The target is an ATP-cone domain-containing protein from Bacteria candidate phyla.

Target sequence: MTHVVKASGAIQNYSAEKHRRSIQRSLYAVHVKAAVAHEITDKILHACHSWRENKAEVTTLDLKTFTIKQLTHYDKDAAMVYKKHKDIW

Starting nanobody, numbered sequentially along the chain: QVQLVETGGGLVQPGGSLKLSCAASGSTFSLFGMGWYRQAPGKQRELVATMNQFGFAISEDSVKGRFTISRDNAKNTVYLQMNSLKPEDTAVYYCNADSDDFFGPDYWGQGTQVTVSS

Folding the sequences together gives this model.
């Protein structure tokens, strides 16, 4: 299980459920229909699992950067929404 | 810990309006992104609208122009104003509070039923 170091210094476990919702918000924001949004989200989460499988720790920034890169492959507008939403949080 | 209580659901005719409220208690409300999700029978729970702690809002396409999310940090409350309601808006509406996209728990209310029928 990949442990994550937050900016506060706290270590917490990654939550695929929360990550799924963050991706889906961005896809819905750019009018992607639910069935397609679920398919894209599943593919990104699968890629994320493979990417982090051999890592002991990843940061919030690592996950954000990975997610933006993946979204860009599927929908550039969703990637931009994801980036802007995270930049102001 | 945050507890969320939704109110304002009910039965309404097509074209009608409802305003949902979600009162939060516990931790500092102003630090959370707040959102409304809905679940119709036999369907997955889906995003309706969210608003981060700075007021940036995102909504699902089918509700844009009809539903408005707002928040009042002084009252620890988030609202969903629903106008021009359609039968396809029938669902249980859930309030959510979340401070992080990747880690830790989030908080959900028990839900409030909205039924739109003639």
């Amino acid at each position: 299980m990949t442990h994550v170091v937050k900016a506060s210094g706290a270590i917490q476990n990654y939550s695929a459920e929360k990550h799924r919702r963050s991706i889906q918000r961005s896809l819905y924001a750019v009018h992607v229909k639910a069935a397609v949004a679920h398919e894209i989200t599943d593919k990104i989460l699968h890629a994320c699992h493979s990417w982090r499988e051999n890592k002991a720790e990843v940061t919030t920034l690592d996950l954000k950067t990975f997610t933006i890169k993946q979204l860009t492959h599927y929908d550039k507008d969703a990637a931009m929404v994801y980036k802007k939403h995270k930049d102001i949080w | 810990q945050v507890q969320l209580v939704e109110t304002g659901g009910g039965l309404v005719q097509p074209g009608g309006s409802l305003k949902l409220s979600c009162a939060a208690s516990g931790s500092t409300f102003s630090l959370f992104g707040m959102g409304w999700y809905r679940q119709a029978p036999g369907k997955q729970r889906e995003l309706v609208a969210t608003m981060n702690q700075f007021g940036f809002a995102i909504s699902e396409d089918s509700v844009k122009g009809r539903f408005t999310i707002s928040r009042d940090n002084a009252k620890n409350t988030v609202y969903l104003q629903m106008n021009s309601l359609k039968p396809e808006d029938t669902a249980v509406y859930y309030c959510n509070a979340d401070s992080d996209d990747f880690f830790g728990p989030d908080y959900w209310g028990q839900g409030t039923q909205v039924t739109v029928s003639s």

All structures and binding effects described here are predicted by computation, not measured in a laboratory.

## Step 1: Pro105

With P105T, computed binding goes down, and the starting design remains the baseline. Pro105, in the nanobody's CDR3, makes a backbone hydrogen bond to target Lys18. The threonine variant has no reliable pose, but proline's ring may help hold the backbone in position for that bond.

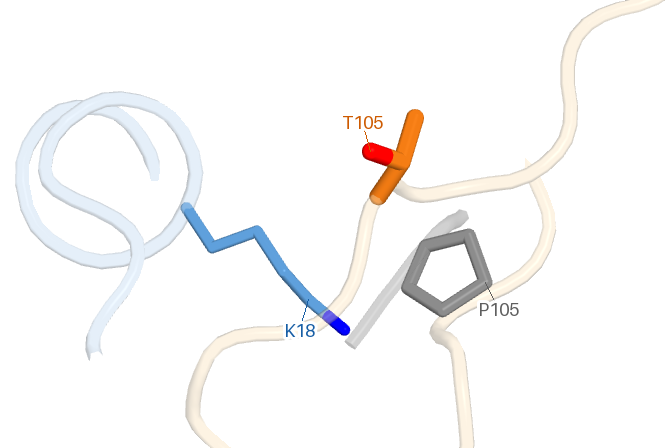
P105T is laid onto the earlier pose near Lys18, with the old side chain gray, the new one orange and target residues blue. The close-ups each come from a single predicted structure, whose polar contacts are dashed; the text goes by what most predictions agree on, which may be fewer bonds.

## Step 2: Phe102

Computed binding also goes down with F102V, which is discarded. Phe102 of CDR3 packs against target His19, Thr60 and Leu63 and forms a backbone-to-backbone hydrogen bond with Ser15. Valine may be too small to replace the ring, although the variant cannot be placed with confidence.

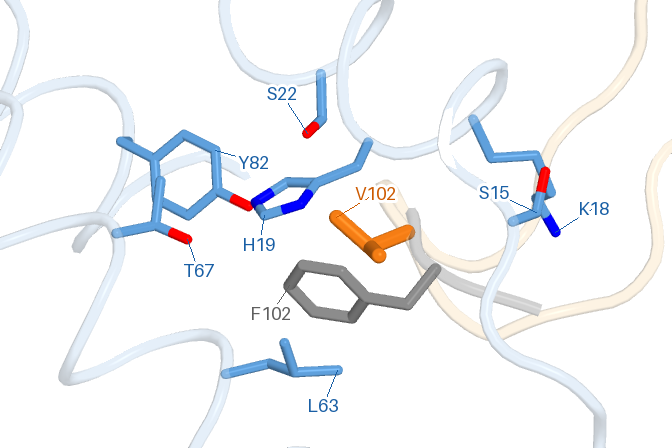
F102V is shown with target Ser15, His19, Leu63 and Tyr82.

## Step 3: Asn52

N52L sends computed binding down and is not kept. In CDR2, Asn52 rests against target Trp89. Leucine might seem a natural partner for an indole ring, but its pose is uncertain and the contacts do not explain the loss.

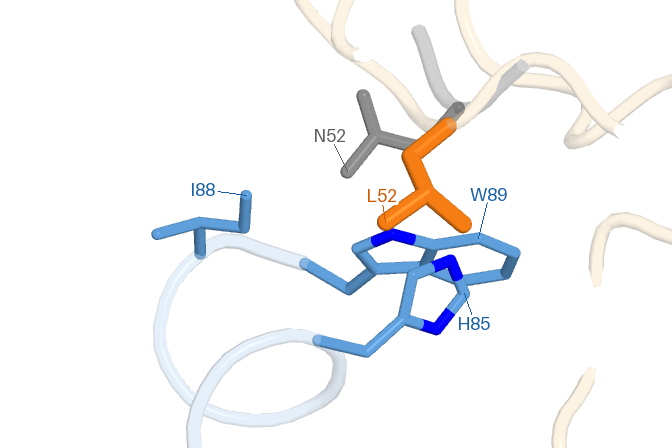
N52L is laid onto the earlier pose beside target His85, Ile88 and Trp89.

## Step 4: Asp106

For D106Q, computed binding goes down, so the aspartate stays. This CDR3 residue forms a salt bridge with target Arg21. No dependable pose emerges for the variant, but neutral glutamine cannot supply the charge pairing, a plausible cause of the decline.

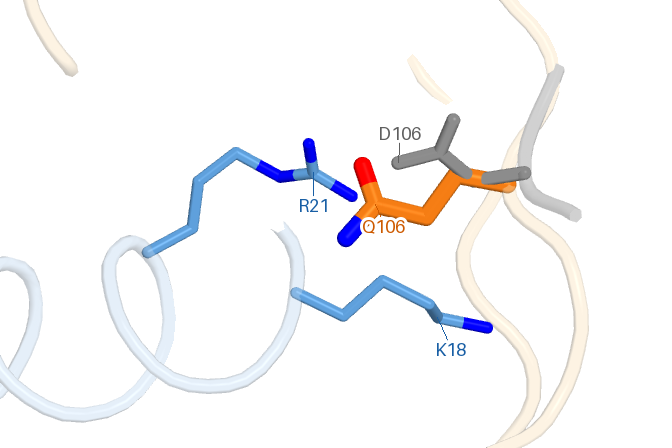
D106Q is laid onto the earlier pose next to target Lys18 and Arg21.

## Step 5: Ile58

Computed binding goes up with I58V, which becomes the baseline. Ile58 in CDR2 packs against target Ala29, whereas valine touches both Ala29 and Tyr28. The shorter side chain, still hydrophobic and branched, may let this part of the nanobody settle more snugly on the target helix.

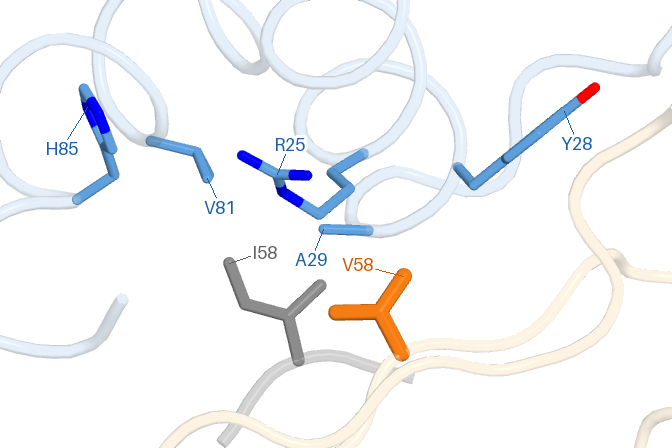
I58V is shown with target Arg25, Tyr28 and Ala29.

## Step 6: Asp100

D100S is set aside because computed binding goes down. Asp100 of CDR3 hydrogen-bonds to target Lys18 through its backbone, which serine could do in principle. The variant's placement is unresolved, so a role for the lost negative charge near this lysine is only a conjecture.

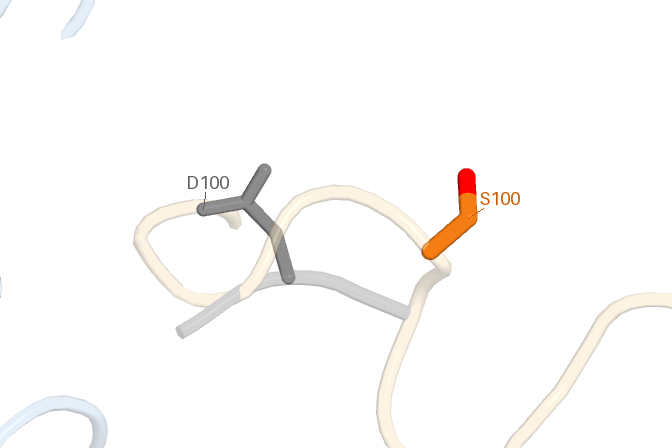
D100S is laid onto the earlier pose, with no target residue close enough to be drawn.

## Step 7: Asn96

With N96Q, computed binding goes down sharply, and the baseline stands. Asn96, at the base of CDR3, only grazes target Arg21, and the variant yields no trustworthy pose. So slight a contact does not account for the drop; the extra methylene might disturb the footing of the loop.

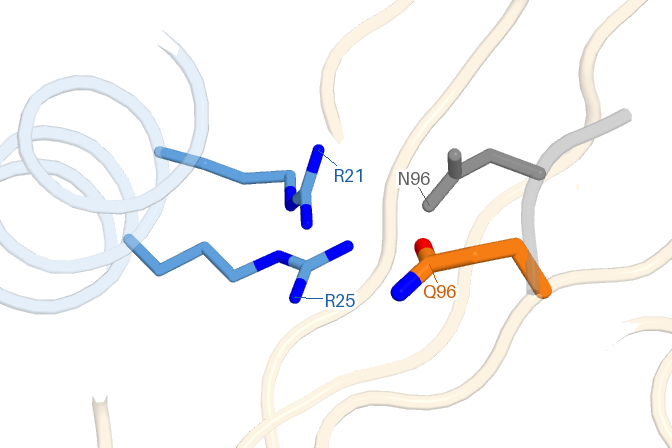
N96Q is shown near target Arg21 and Arg25.

## Step 8: Asp101 and Phe103

D101E+F103A sends computed binding up by a large margin, and both CDR3 mutations enter the baseline. Glu101 keeps the aspartate's backbone bond with target His19 and its packing on Ser22. It gives up the Arg25 salt bridge and the His85 hydrogen bond, and lies against Lys86. Ala103 loses the phenylalanine's contact with target Lys6 but retains Val4, Gln12 and the backbone bond to Lys18.

Elsewhere, nanobody Asp61 gains packing on target Lys33, nanobody Lys64 bonds to the backbone of target Tyr28, and the backbone of nanobody Gly104 bonds to Lys18. These changes suggest a better seating of the whole nanobody, though the step does not separate the two mutations.

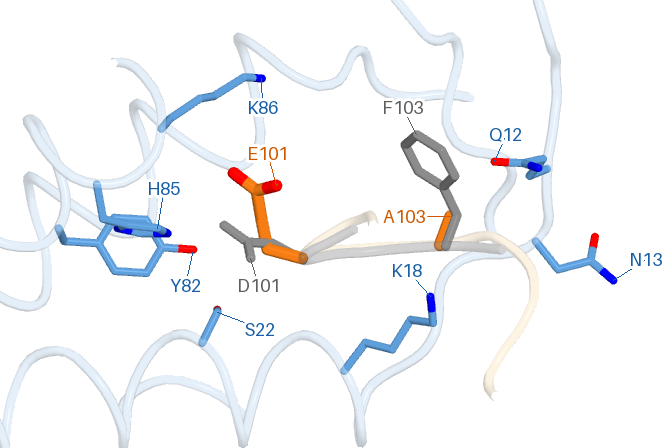
D101E+F103A is shown with target Gln12, Lys18, Ser22, His85 and Lys86.

## Step 9: Asp98 and Ser99

Computed binding goes down for D98L+S99R, and neither CDR3 mutation is retained. Asp98 forms salt bridges with target Lys18 and Arg21, while leucine merely packs against Arg25. Position 99 hardly reaches target Trp89 as either serine or arginine. Nanobody Gly104 and Asp106 also lose contacts with Lys18. Removing an acid and adding a base probably suits this positively charged helix poorly.

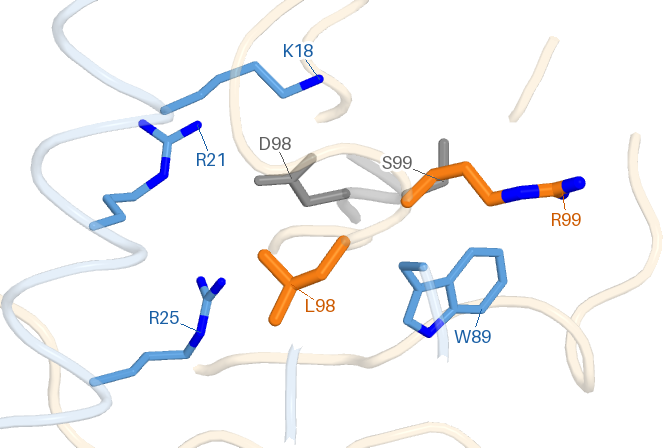
D98L+S99R is shown with target Lys18, Arg21, Arg25 and Trp89.

## Step 10: Asn52 and Glu101

N52S+E101S leaves computed binding about level, so the baseline is unchanged. In the nanobody, Ser52 keeps the contact with target Trp89, adds Ile88 and hydrogen-bonds to the backbone of Asp87. Ser101 retains the backbone bond with target His19 but no longer packs on Ser22 or Lys86. Gains in CDR2 may offset losses in CDR3, or both may matter little.

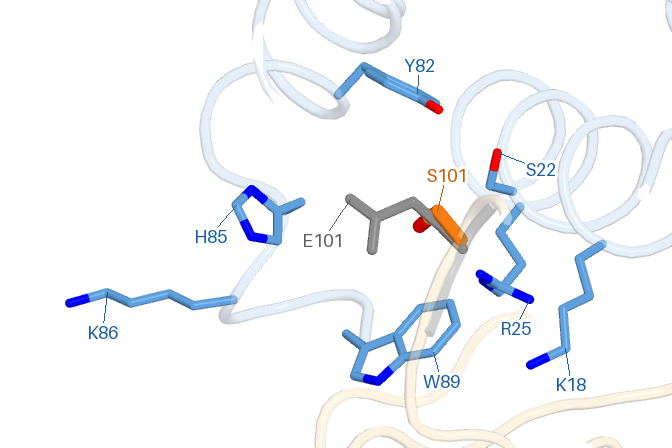
E101S is shown with target Ser22, Arg25 and Lys86.

## Step 11: Asn52 and Phe102

Under N52S+F102L, computed binding goes down steeply, and the pair is dropped. This time nanobody Ser52 touches only target Trp89, as asparagine does. Leu102 preserves the bond with target Ser15 and the packing on His19 and Leu63, but loses the phenylalanine's contacts with target Thr60 and Lys64. Since N52S is tolerated in the preceding pair, the missing ring is the likelier cause, though it is not isolated here.

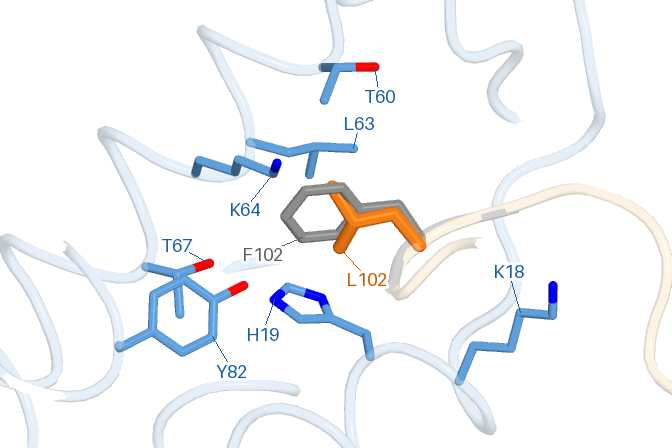
F102L is shown with target His19, Thr60, Leu63 and Lys64.

## Step 12: Phe54 and Gly104

Computed binding holds roughly steady with F54M+G104P, which is not carried forward. In CDR2, Phe54 packs on target Ile88, whereas methionine finds no lasting partner. In CDR3, Pro104 trades the glycine's backbone bond to target Lys18 for one to Lys6, and packs on Gln12 as nanobody Ala103 loses that contact. The ring at position 54 therefore looks dispensable, unless the proline compensates for it.

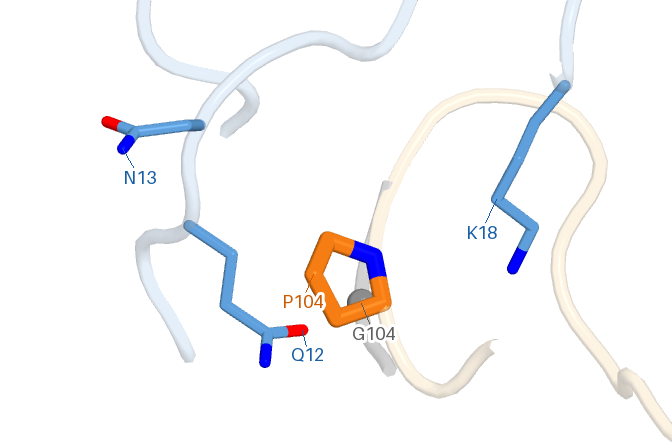
G104P is shown with target Gln12, Asn13 and Lys18.

## Step 13: Gly33

G33I makes little difference to computed binding, and the baseline keeps glycine. Gly33 of CDR1 only brushes target Trp89, while isoleucine packs against Arg25. Meanwhile nanobody Glu101 loses its packing on target Ser22, and Gly104 its bond to Lys18. The added bulk may gain a contact at the expense of CDR3's fit.

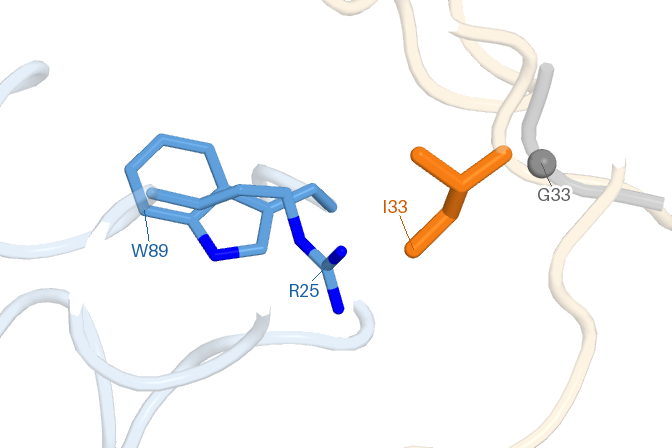
G33I is shown with target Arg25 and Trp89.

## Step 14: Glu101 and Phe102

With E101L+F102W, computed binding goes down, and both CDR3 mutations are discarded. Leu101 keeps the target His19 bond and Ser22 contact, exchanging Lys86 for Trp89. Trp102 retains all the phenylalanine's partners and adds packing and a hydrogen bond with target Tyr82. The richer contacts do not explain the decline. The indole could be too bulky, or leucine ill suited to the basic surroundings.

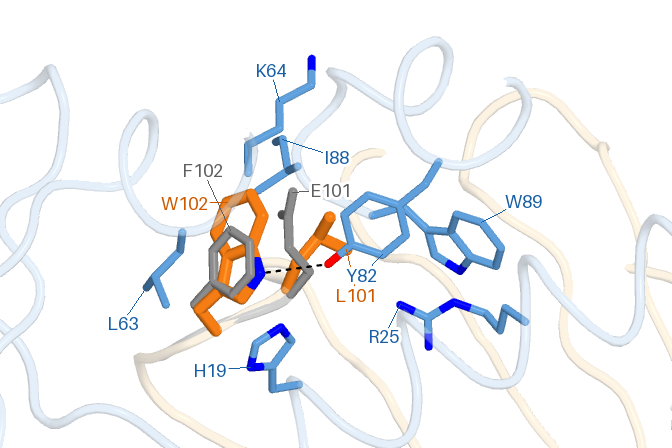
E101L+F102W is shown with target His19, Leu63, Tyr82 and Trp89.

## Step 15: Phe54 and Glu101

F54Q+E101D takes computed binding up, and the pair joins the baseline. Gln54 of CDR2 packs on target Ile88 as phenylalanine does. The restored Asp101 keeps the target His19 bond and Ser22 contact and recovers the Arg25 salt bridge in place of packing on Lys86, while nanobody Gly104 loses its bond to Lys18.

The shorter acid may align better with Arg25, but neither mutation can be credited alone. Because the gain from step 8 survives the return to aspartate, F103A now seems the more probable source of that earlier improvement.

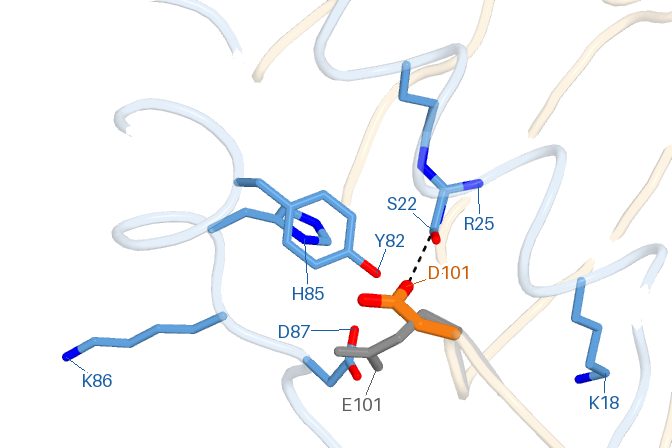
E101D is shown with target Ser22, Arg25 and Lys86.

## Step 16: Ser59

Computed binding is essentially unmoved by S59K, which is left out. Both serine and lysine at this CDR2 position make only marginal contact with target Tyr28, which probably explains why the added length and charge matter so little.

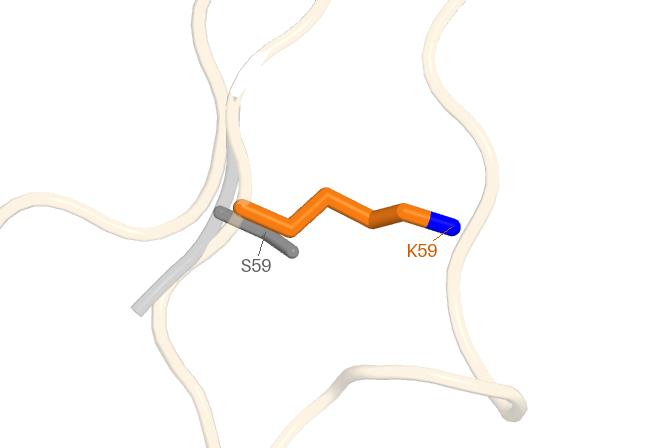
S59K is shown with no target residue near enough to be drawn.

## Step 17: Gln53 and Phe102

For Q53S+F102I, computed binding goes down a long way, and the baseline holds. Gln53 in CDR2 hydrogen-bonds to the backbone of target Ile88, whereas the shorter serine has no stable contact. Like leucine before it, Ile102 keeps target Ser15, His19 and Leu63 but loses Thr60 and Lys64. Nanobody Gly104 shifts its backbone bond from target Gln12 to Asn13. Either mutation could contribute, though the result again suggests that an aliphatic side chain cannot replace Phe102.

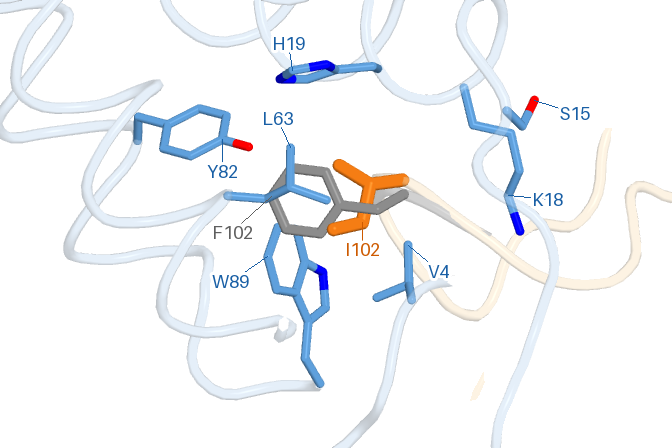
F102I is shown with target Ser15, His19, Leu63 and Tyr82.

## Step 18: Asp100 and Pro105

D100P+P105E drives computed binding far down and is rejected. In the baseline, nanobody Asp100 forms a salt bridge with target Lys6, and both mutated positions bond to Lys18 through their backbones. These interactions vanish: Pro100 only skims target Lys86, Asp87 and Trp89, and Glu105 scarcely meets Lys18.

Nanobody Asp101 also loses its hold on target His19, Ser22 and Arg25. New bonds from nanobody Ser99 to Lys18, and packing of nanobody Lys64 on target His31, do not make up the difference. Moving the proline probably reshapes CDR3.

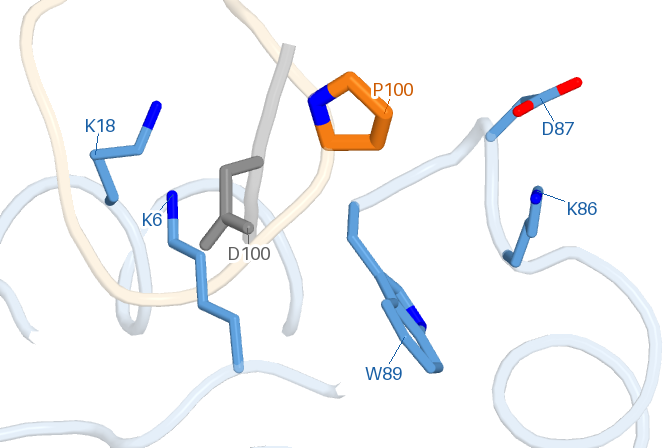
D100P is shown with target Lys6, Lys18, Lys86, Asp87 and Trp89.

## What the predictions favor

The best design is the baseline from step 15, carrying F54Q+I58V+F103A. Its computed binding is far above that of the starting design, and its interface is predicted with confidence.

Final sequence: QVQLVETGGGLVQPGGSLKLSCAASGSTFSLFGMGWYRQAPGKQRELVATMNQQGFAVSEDSVKGRFTISRDNAKNTVYLQMNSLKPEDTAVYYCNADSDDFAGPDYWGQGTQVTVSS

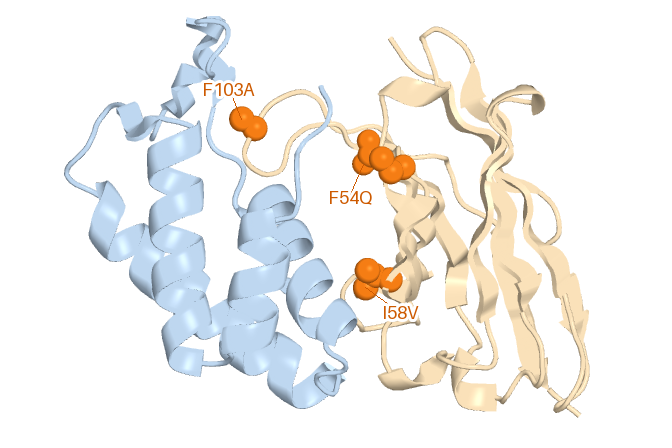
The final complex is shown with the target pale blue, the nanobody pale orange and the side chains that differ from the start as orange spheres.

The predictions favor an acidic CDR3 against the target's basic surface. Nanobody Asp98 pairs with target Lys18 and Arg21, Asp100 with Lys6, Asp101 with Arg25, and Asp106 with Arg21, although position 101 tolerates other residues in some combinations. The loop's backbone also bonds to target Gln12, Ser15, Lys18 and His19, and its shape appears best served by keeping Asn96 and Pro105. Position 102 favors phenylalanine, spanning target His19, Thr60, Leu63 and Lys64, while a small alanine suits position 103 beside Val4 and Gln12.

In CDR2, the preference is for compact, hydrophobic Val58 against target Arg25, Tyr28 and Ala29, with Gln53 and Gln54 meeting Ile88. Framework residues extend the interface, including Tyr37 on target Arg21, Leu47 and Glu60 on Tyr28, and Asp61 and Lys64 around the loop that follows, but these positions are untested.

The computed results argue against removing the acids at nanobody positions 98, 100 and 106, moving the CDR3 proline, lengthening Asn96, placing leucine at 52, or replacing Phe102 with any of the smaller or larger residues tried. Extra bulk at positions 33 and 59 brings no predicted benefit.